The surface covered by this nanobody lay on a bacterial PqqD family protein. It spanned two helices, the neighbouring strands and short loops, and mixed hydrophobic side chains with polar and acidic ones.

Target sequence: MFAWEGTPSRKQGVWLRQVGDENAVYDPTHEAVHLLNDTALAIWDLCDGGTRPDEMVGAICQLTGLPIDVVSEDVERILTEFDSAHLVVWPVASG

Starting nanobody: QVQLVESGGGLVQPGRSLRLSCAASGYSLSISIMAWYRQAPGKQRELVASILGNGLTNYADSVKGRFTISRDNGKNTVYLQMNSLKPEDTAVYYCNVGIRAYWGQGTQVTVSS

All structures and changes in binding were computed, and none was checked by measurement. Residues are numbered sequentially along each chain, not by an antibody scheme. Mutations were always in the binder, and the residues they touched belong to the target. Each variant was built on and compared with the template, the best design so far.

The first variant put alanine in place of Ser50 in CDR2, whose contacts were unknown because the starting design had no reliable pose. As a result, predicted affinity was lost. The variant could not be placed reliably either, leaving the loss unexplained.

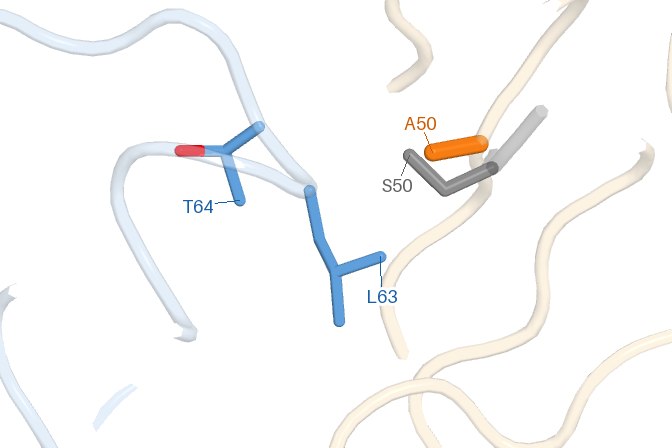
Alanine in place of Ser50 near the target's Leu63 and Thr64, with the old side chain gray, the new one orange and target residues blue. In every panel, a dashed line is a polar contact in that particular model; the text counts only contacts that most of the models share.

Next came serine in place of Asn54 in CDR2, again with no known contacts. With it, the modelled complex seemed more tightly bound, and this became the template. Ser54 hydrogen-bonded to the target's Asp38 through both backbone and side chain. A short hydroxyl side chain suits a carboxylate and may have helped settle the loop.

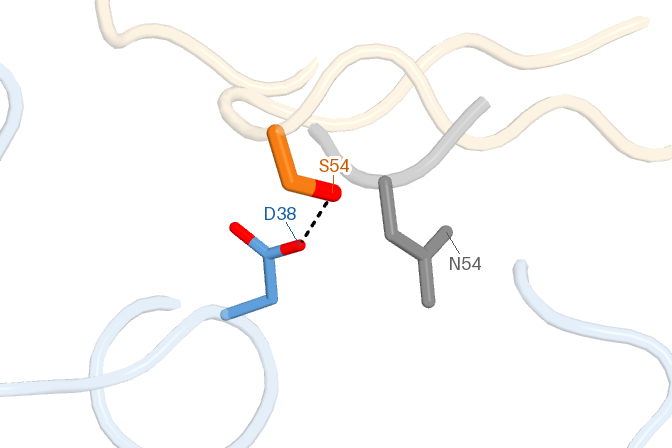
Serine in place of Asn54, with the target's Asp38.

Valine in place of Leu52 was paired with leucine in place of Arg100 in CDR3. Leu52 had rested against Asp38, while Arg100 grazed Leu46, Gly50, Thr51 and Glu55. This variant's predicted binding was far weaker than the template's. No reliable pose remained; shorter reach at 52 or lost charge at 100 could have been responsible.

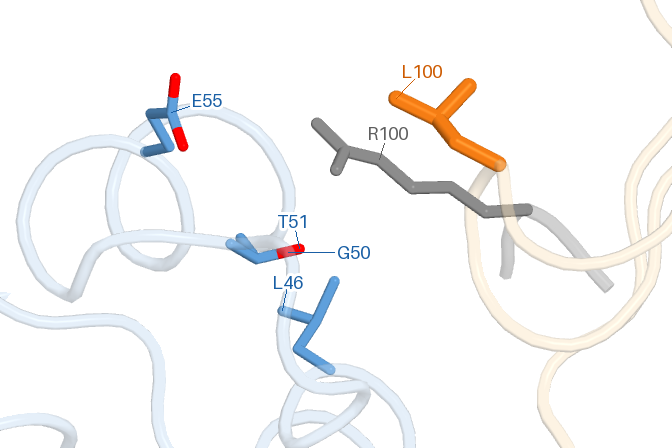
Leucine in place of Arg100, with the target's Leu46, Gly50, Thr51 and Glu55.

Lysine in place of Arg100 then altered those glancing contacts alone. The model rated it a likely improvement, and it was kept. Lys100 packed against Leu46, formed a salt bridge with Asp48 and hydrogen-bonded to Thr51. Its slender chain and compact charged tip apparently fitted better than arginine's broad guanidinium group.

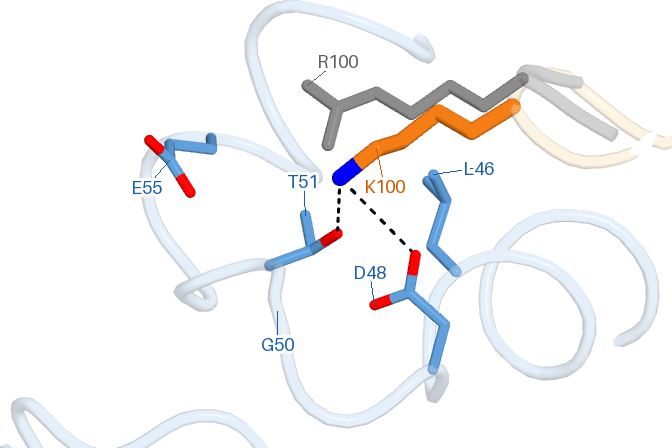
Lysine in place of Arg100, with the target's Leu46, Asp48 and Thr51.

Arginine in place of Ser32 in CDR1 came with serine in place of Leu56 in CDR2. Ser32 had brushed Leu41, and Leu56 had no lasting contact. This binder was predicted to outbind the template and replaced it. Arg32 only grazed Leu16, and Ser56 Asp38, but the binder's Ile33 now packed against Leu41 and its Ile99 against Asp45, while its Asn58 lost a hydrogen bond to Leu63. The benefit may have been indirect, and neither mutation could be credited alone.

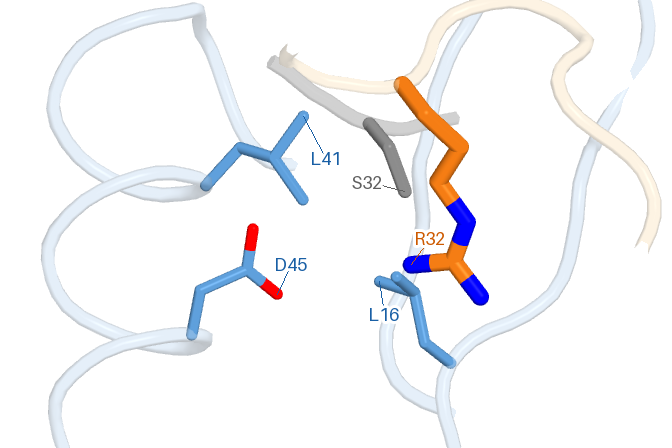
Arginine in place of Ser32, with the target's Leu16, Leu41 and Asp45.

The next variant had isoleucine in place of Leu29, which made no steady contact, and phenylalanine in place of Leu52, which lay against Asp38. Computed binding was, tentatively, reduced. Ile29 stayed unengaged, while Phe52 reached Asp38, Leu63 and Thr64, and the binder's Arg32 gained a salt bridge to Asp45. These added contacts did not explain the loss.

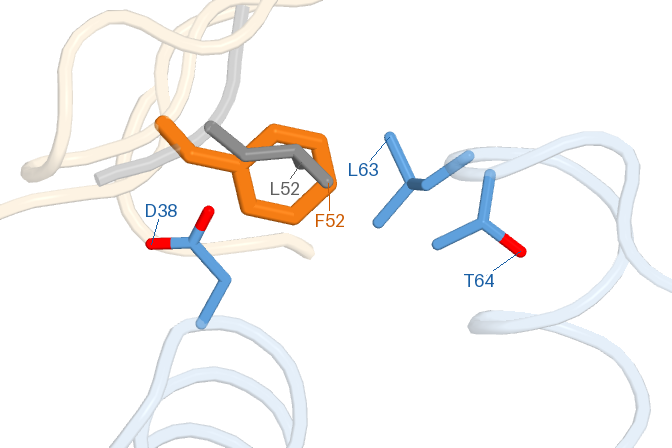
Phenylalanine in place of Leu52, with the target's Asp38, Leu63 and Thr64.

Arginine in place of Ile99 changed a CDR3 residue nestled among Ala42, Asp45, Leu46 and Leu63. Much predicted affinity was lost as a result. The pose shifted, Arg99 merely skimmed Leu46, Gly50 and Thr51, and the binder's Ile31 and Ile33 lost packing. This largely hydrophobic site probably could not house a long, charged side chain.

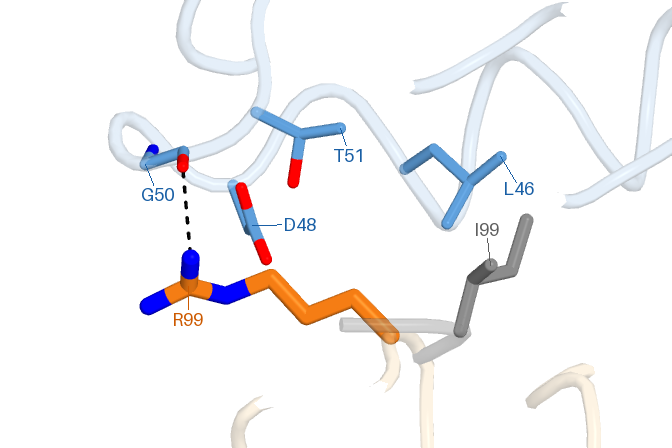
Arginine in place of Ile99, with the old binder laid onto the new pose beside the target's Leu46, Asp48, Gly50 and Thr51.

Leucine in place of Ser50 accompanied tyrosine in place of Asn58. Ser50 had hydrogen-bonded to the backbone of Leu63; Asn58 had bonded to that of Gln62 and packed against Leu63 and Thr64. With both mutations, the modelled complex seemed far more loosely bound. It had no dependable pose, perhaps because bulkier residues crowded this helix end.

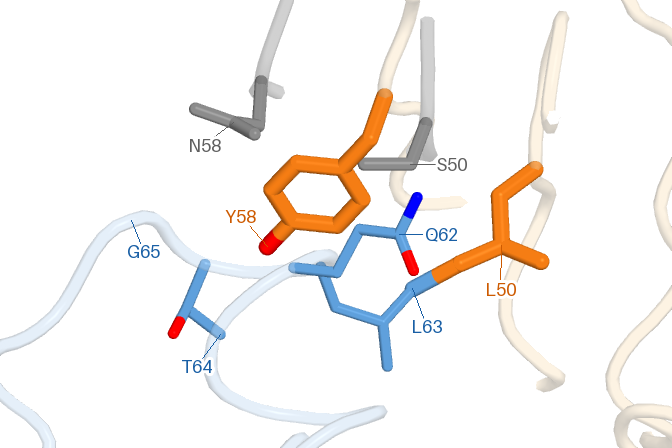
Tyrosine in place of Asn58 and leucine in place of Ser50, with the target's Gln62 to Gly65.

Methionine in place of Ser54 and serine in place of Lys100 changed the partners of Asp38 and of Leu46, Asp48 and Thr51, respectively. Predicted binding for this variant was much weaker than the template's. Met54 packed against Asp38 but kept only the backbone hydrogen bond, and Ser100 held no steady contact. Either polar loss could have mattered.

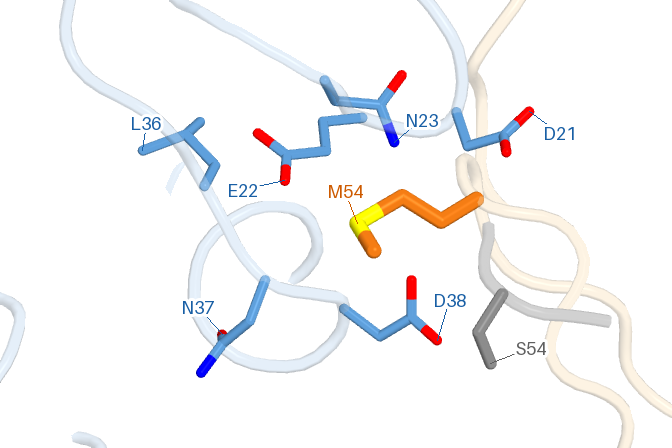
Methionine in place of Ser54, with the target's Asn23, Asn37 and Asp38.

Threonine in place of Ser54 added just a methyl group to the residue bonded to Asp38. By prediction, it was likely a large setback. Thr54 kept both hydrogen bonds and added packing, so the contacts offered no explanation. Branching may have strained the loop.

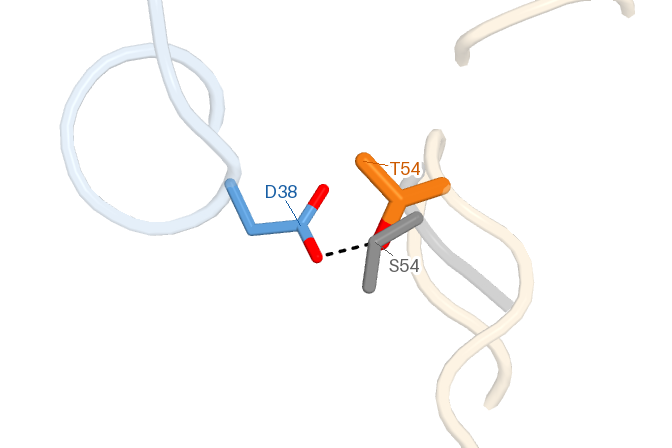
Threonine in place of Ser54, with the target's Asp38.

Phenylalanine in place of Leu52 returned, now with serine in place of Gly98 in CDR3. Leu52 had lain against Asp38, and Gly98 had grazed Asp45. This binder outbound the template in the model and was carried forward. Phe52 again spanned Asp38, Leu63 and Thr64, Ser98 still only brushed Asp45, and the binder's Asn58 regained its bond to Leu63's backbone. The ring plausibly helped bridge the helices, but its earlier pairing had lost, so the accompanying mutation evidently mattered.

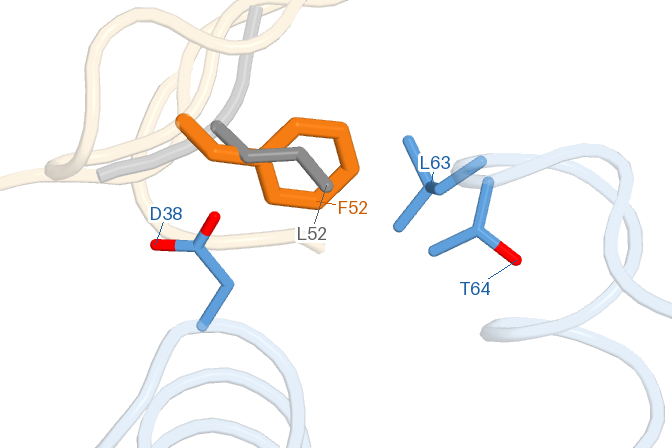
Phenylalanine in place of Leu52, with the target's Asp38, Leu63 and Thr64.

Valine in place of Phe52 came with histidine in place of Asn58. Both old residues had packed against Leu63 and Thr64, with Phe52 also on Asp38 and Asn58 bonded to Leu63's backbone. Predicted binding afterwards was tentatively lower. Val52 reached only Asp38, while His58 bonded to Thr64's backbone and extended its packing to Gly65. The binder's Ile33 and Ile99 each lost a contact, so thinner packing may have outweighed the histidine's additions.

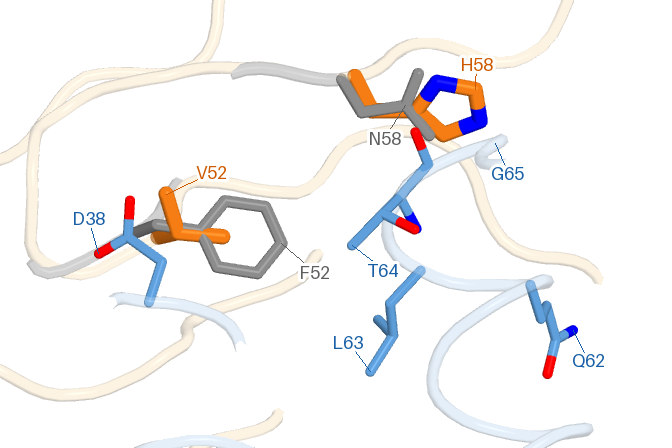
Histidine in place of Asn58 and valine in place of Phe52, with the target's Asp38, Leu63, Thr64 and Gly65.

Valine in place of Arg32, which by now packed against Leu16, was combined with asparagine in place of Ser54, the partner of Asp38. As a result, computed affinity fell sharply. Val32 packed against Leu41, Asn54 lacked the backbone bond to Asp38, and the binder's Ile31 and Ile33 lost contacts. Asparagine had already fared worse than serine here, though disturbed CDR1 packing may also have contributed.

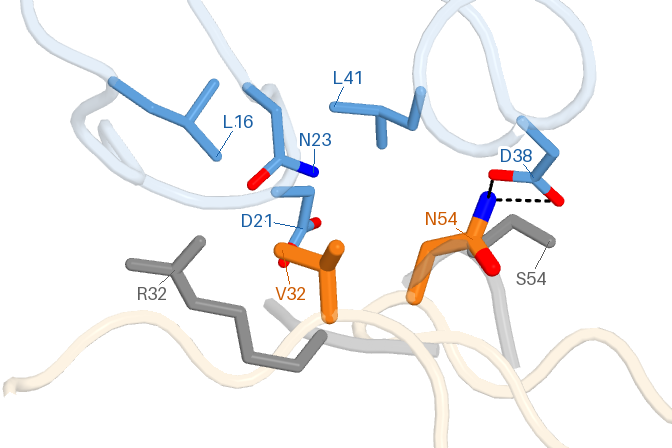
Valine in place of Arg32 and asparagine in place of Ser54, with the target's Leu16, Asp38 and Leu41.

Serine in place of Ile31 was tried with lysine in place of Gly53. Ile31 had covered Leu16, Arg17, Gln18 and Asn23, and Gly53 had grazed Asn23 and Asp38. With this pair, the predicted complex seemed much looser. Ser31 hydrogen-bonded to Asn23 and Lys53 to Asp21's backbone. These bonds may have been poor compensation for isoleucine's broad packing or glycine's flexibility.

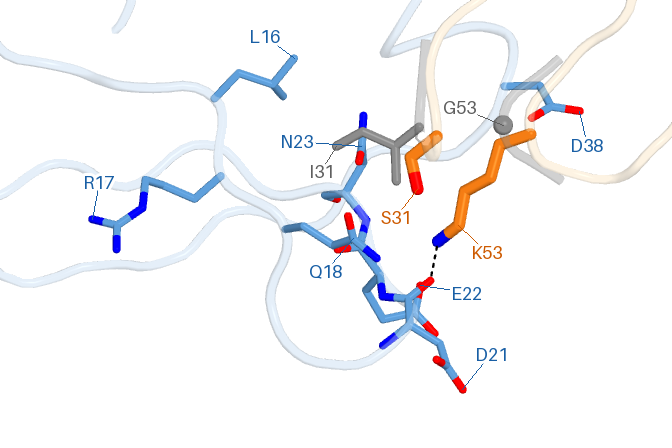
Serine in place of Ile31 and lysine in place of Gly53, with the target's Leu16, Gln18, Asp21 and Asn23.

Leucine in place of Ala35 enlarged a CDR1 residue that had only brushed Leu63. This variant's modelled binding was far weaker than the template's. Leu35 packed against Leu63, but the binder's Ser54 lost its backbone bond to Asp38 and its Asn58 the bond to Leu63. The extra bulk probably nudged CDR2 out of position.

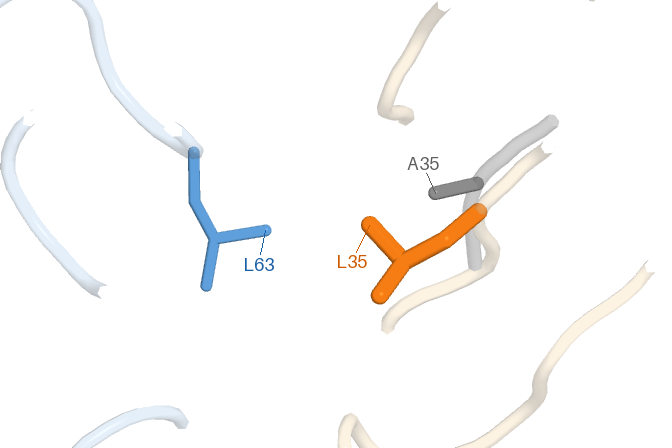
Leucine in place of Ala35, with the target's Leu63.

Arginine in place of Gly53 came with asparagine in place of Ser98. Gly53 had lightly touched Asn23 and Asp38, and Ser98 Asp45. The prediction marked this as a likely large setback. Arg53 packed against and hydrogen-bonded to Gln18, and Asn98 packed against Asp45, but the binder's Phe52 left Leu63 and its Ser54 lost the backbone bond to Asp38. Either larger residue could have displaced CDR2.

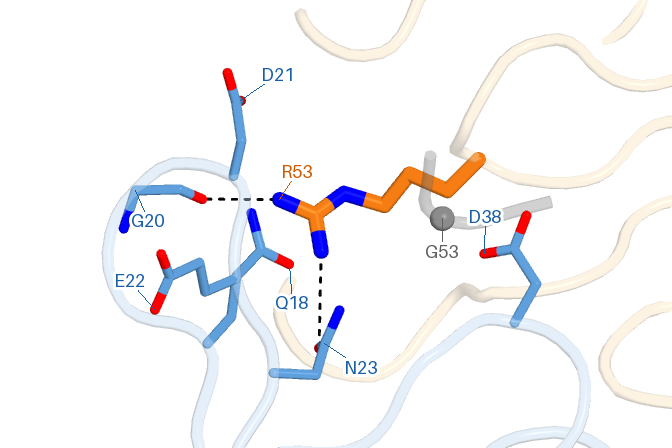
Arginine in place of Gly53, with the target's Gln18, Asn23 and Asp38.

Asparagine in place of Ser50 changed a residue hydrogen-bonded to Leu63's backbone. This binder roughly matched the template in predicted binding and was not adopted. Asn50 kept the bond and added packing against Leu63, while the binder's Asn58 lost packing against Thr64, apparently an even trade.

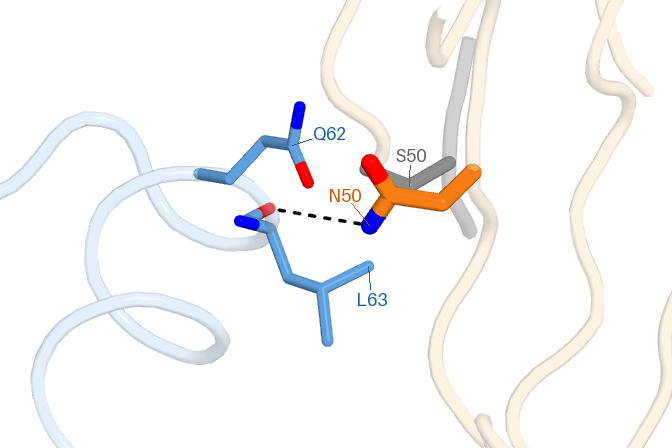
Asparagine in place of Ser50, with the target's Gln62 and Leu63.

Leucine in place of Ser50 and leucine in place of Ser98 altered the bond donor to Leu63 and the light contact with Asp45. Computed binding was, tentatively, greatly reduced. No trustworthy pose emerged, as in the other variant with Leu50. That cast suspicion on leucine there, although it was never tested alone.

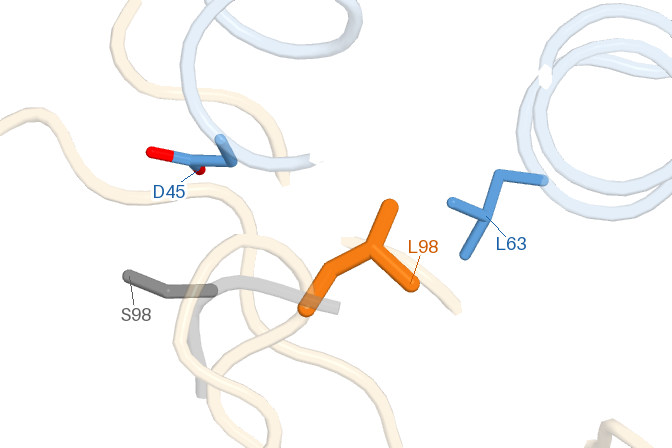
Leucine in place of Ser98, with the variant laid onto the earlier design's pose beside the target's Asp45 and Leu63.

The best design therefore carried Arg32, Phe52, Ser54, Ser56, Ser98 and Lys100. It was predicted to bind far better than the start, with moderate confidence in its interface.

Final nanobody: QVQLVESGGGLVQPGRSLRLSCAASGYSLSIRIMAWYRQAPGKQRELVASIFGSGSTNYADSVKGRFTISRDNGKNTVYLQMNSLKPEDTAVYYCNVSIKAYWGQGTQVTVSS

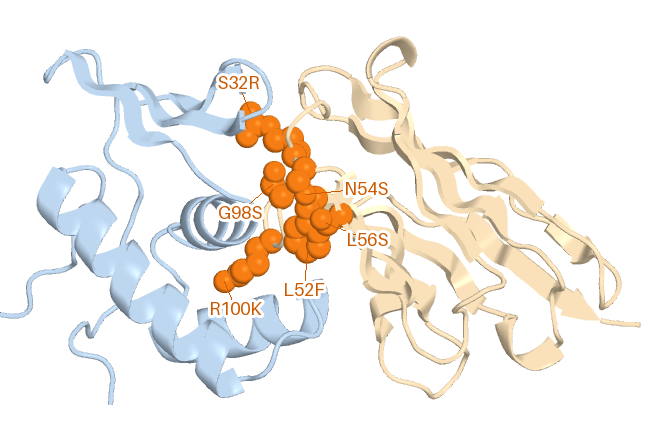
The final complex, with the target pale blue, the binder pale orange and side chains that differ from the start as orange spheres.

For this target, the predictions favored hydrophobic packing bordered by well-placed polar contacts. The binder's Ile99 filled the site among the target's Ala42, Leu46 and Leu63, its Ile33 covered Leu41 and Ala42, and its Ile31 lay across the strands. Around the target's Leu63, the best arrangement combined framework Leu47, an aromatic ring at 52, and small hydrogen-bond donors at 50 and 58. The clearest preferences were serine at 54 for the target's Asp38 and lysine at 100 for its Asp48 and Thr51.

The predictions disfavored arginine at 99, bulk at 35 and even threonine at 54. Leucine at 50 and long side chains at 53 also fared badly, though only in paired mutations. Extra contacts were no guarantee: the salt bridge from the binder's Arg32 to the target's Asp45 appeared only in variants predicted to bind more weakly.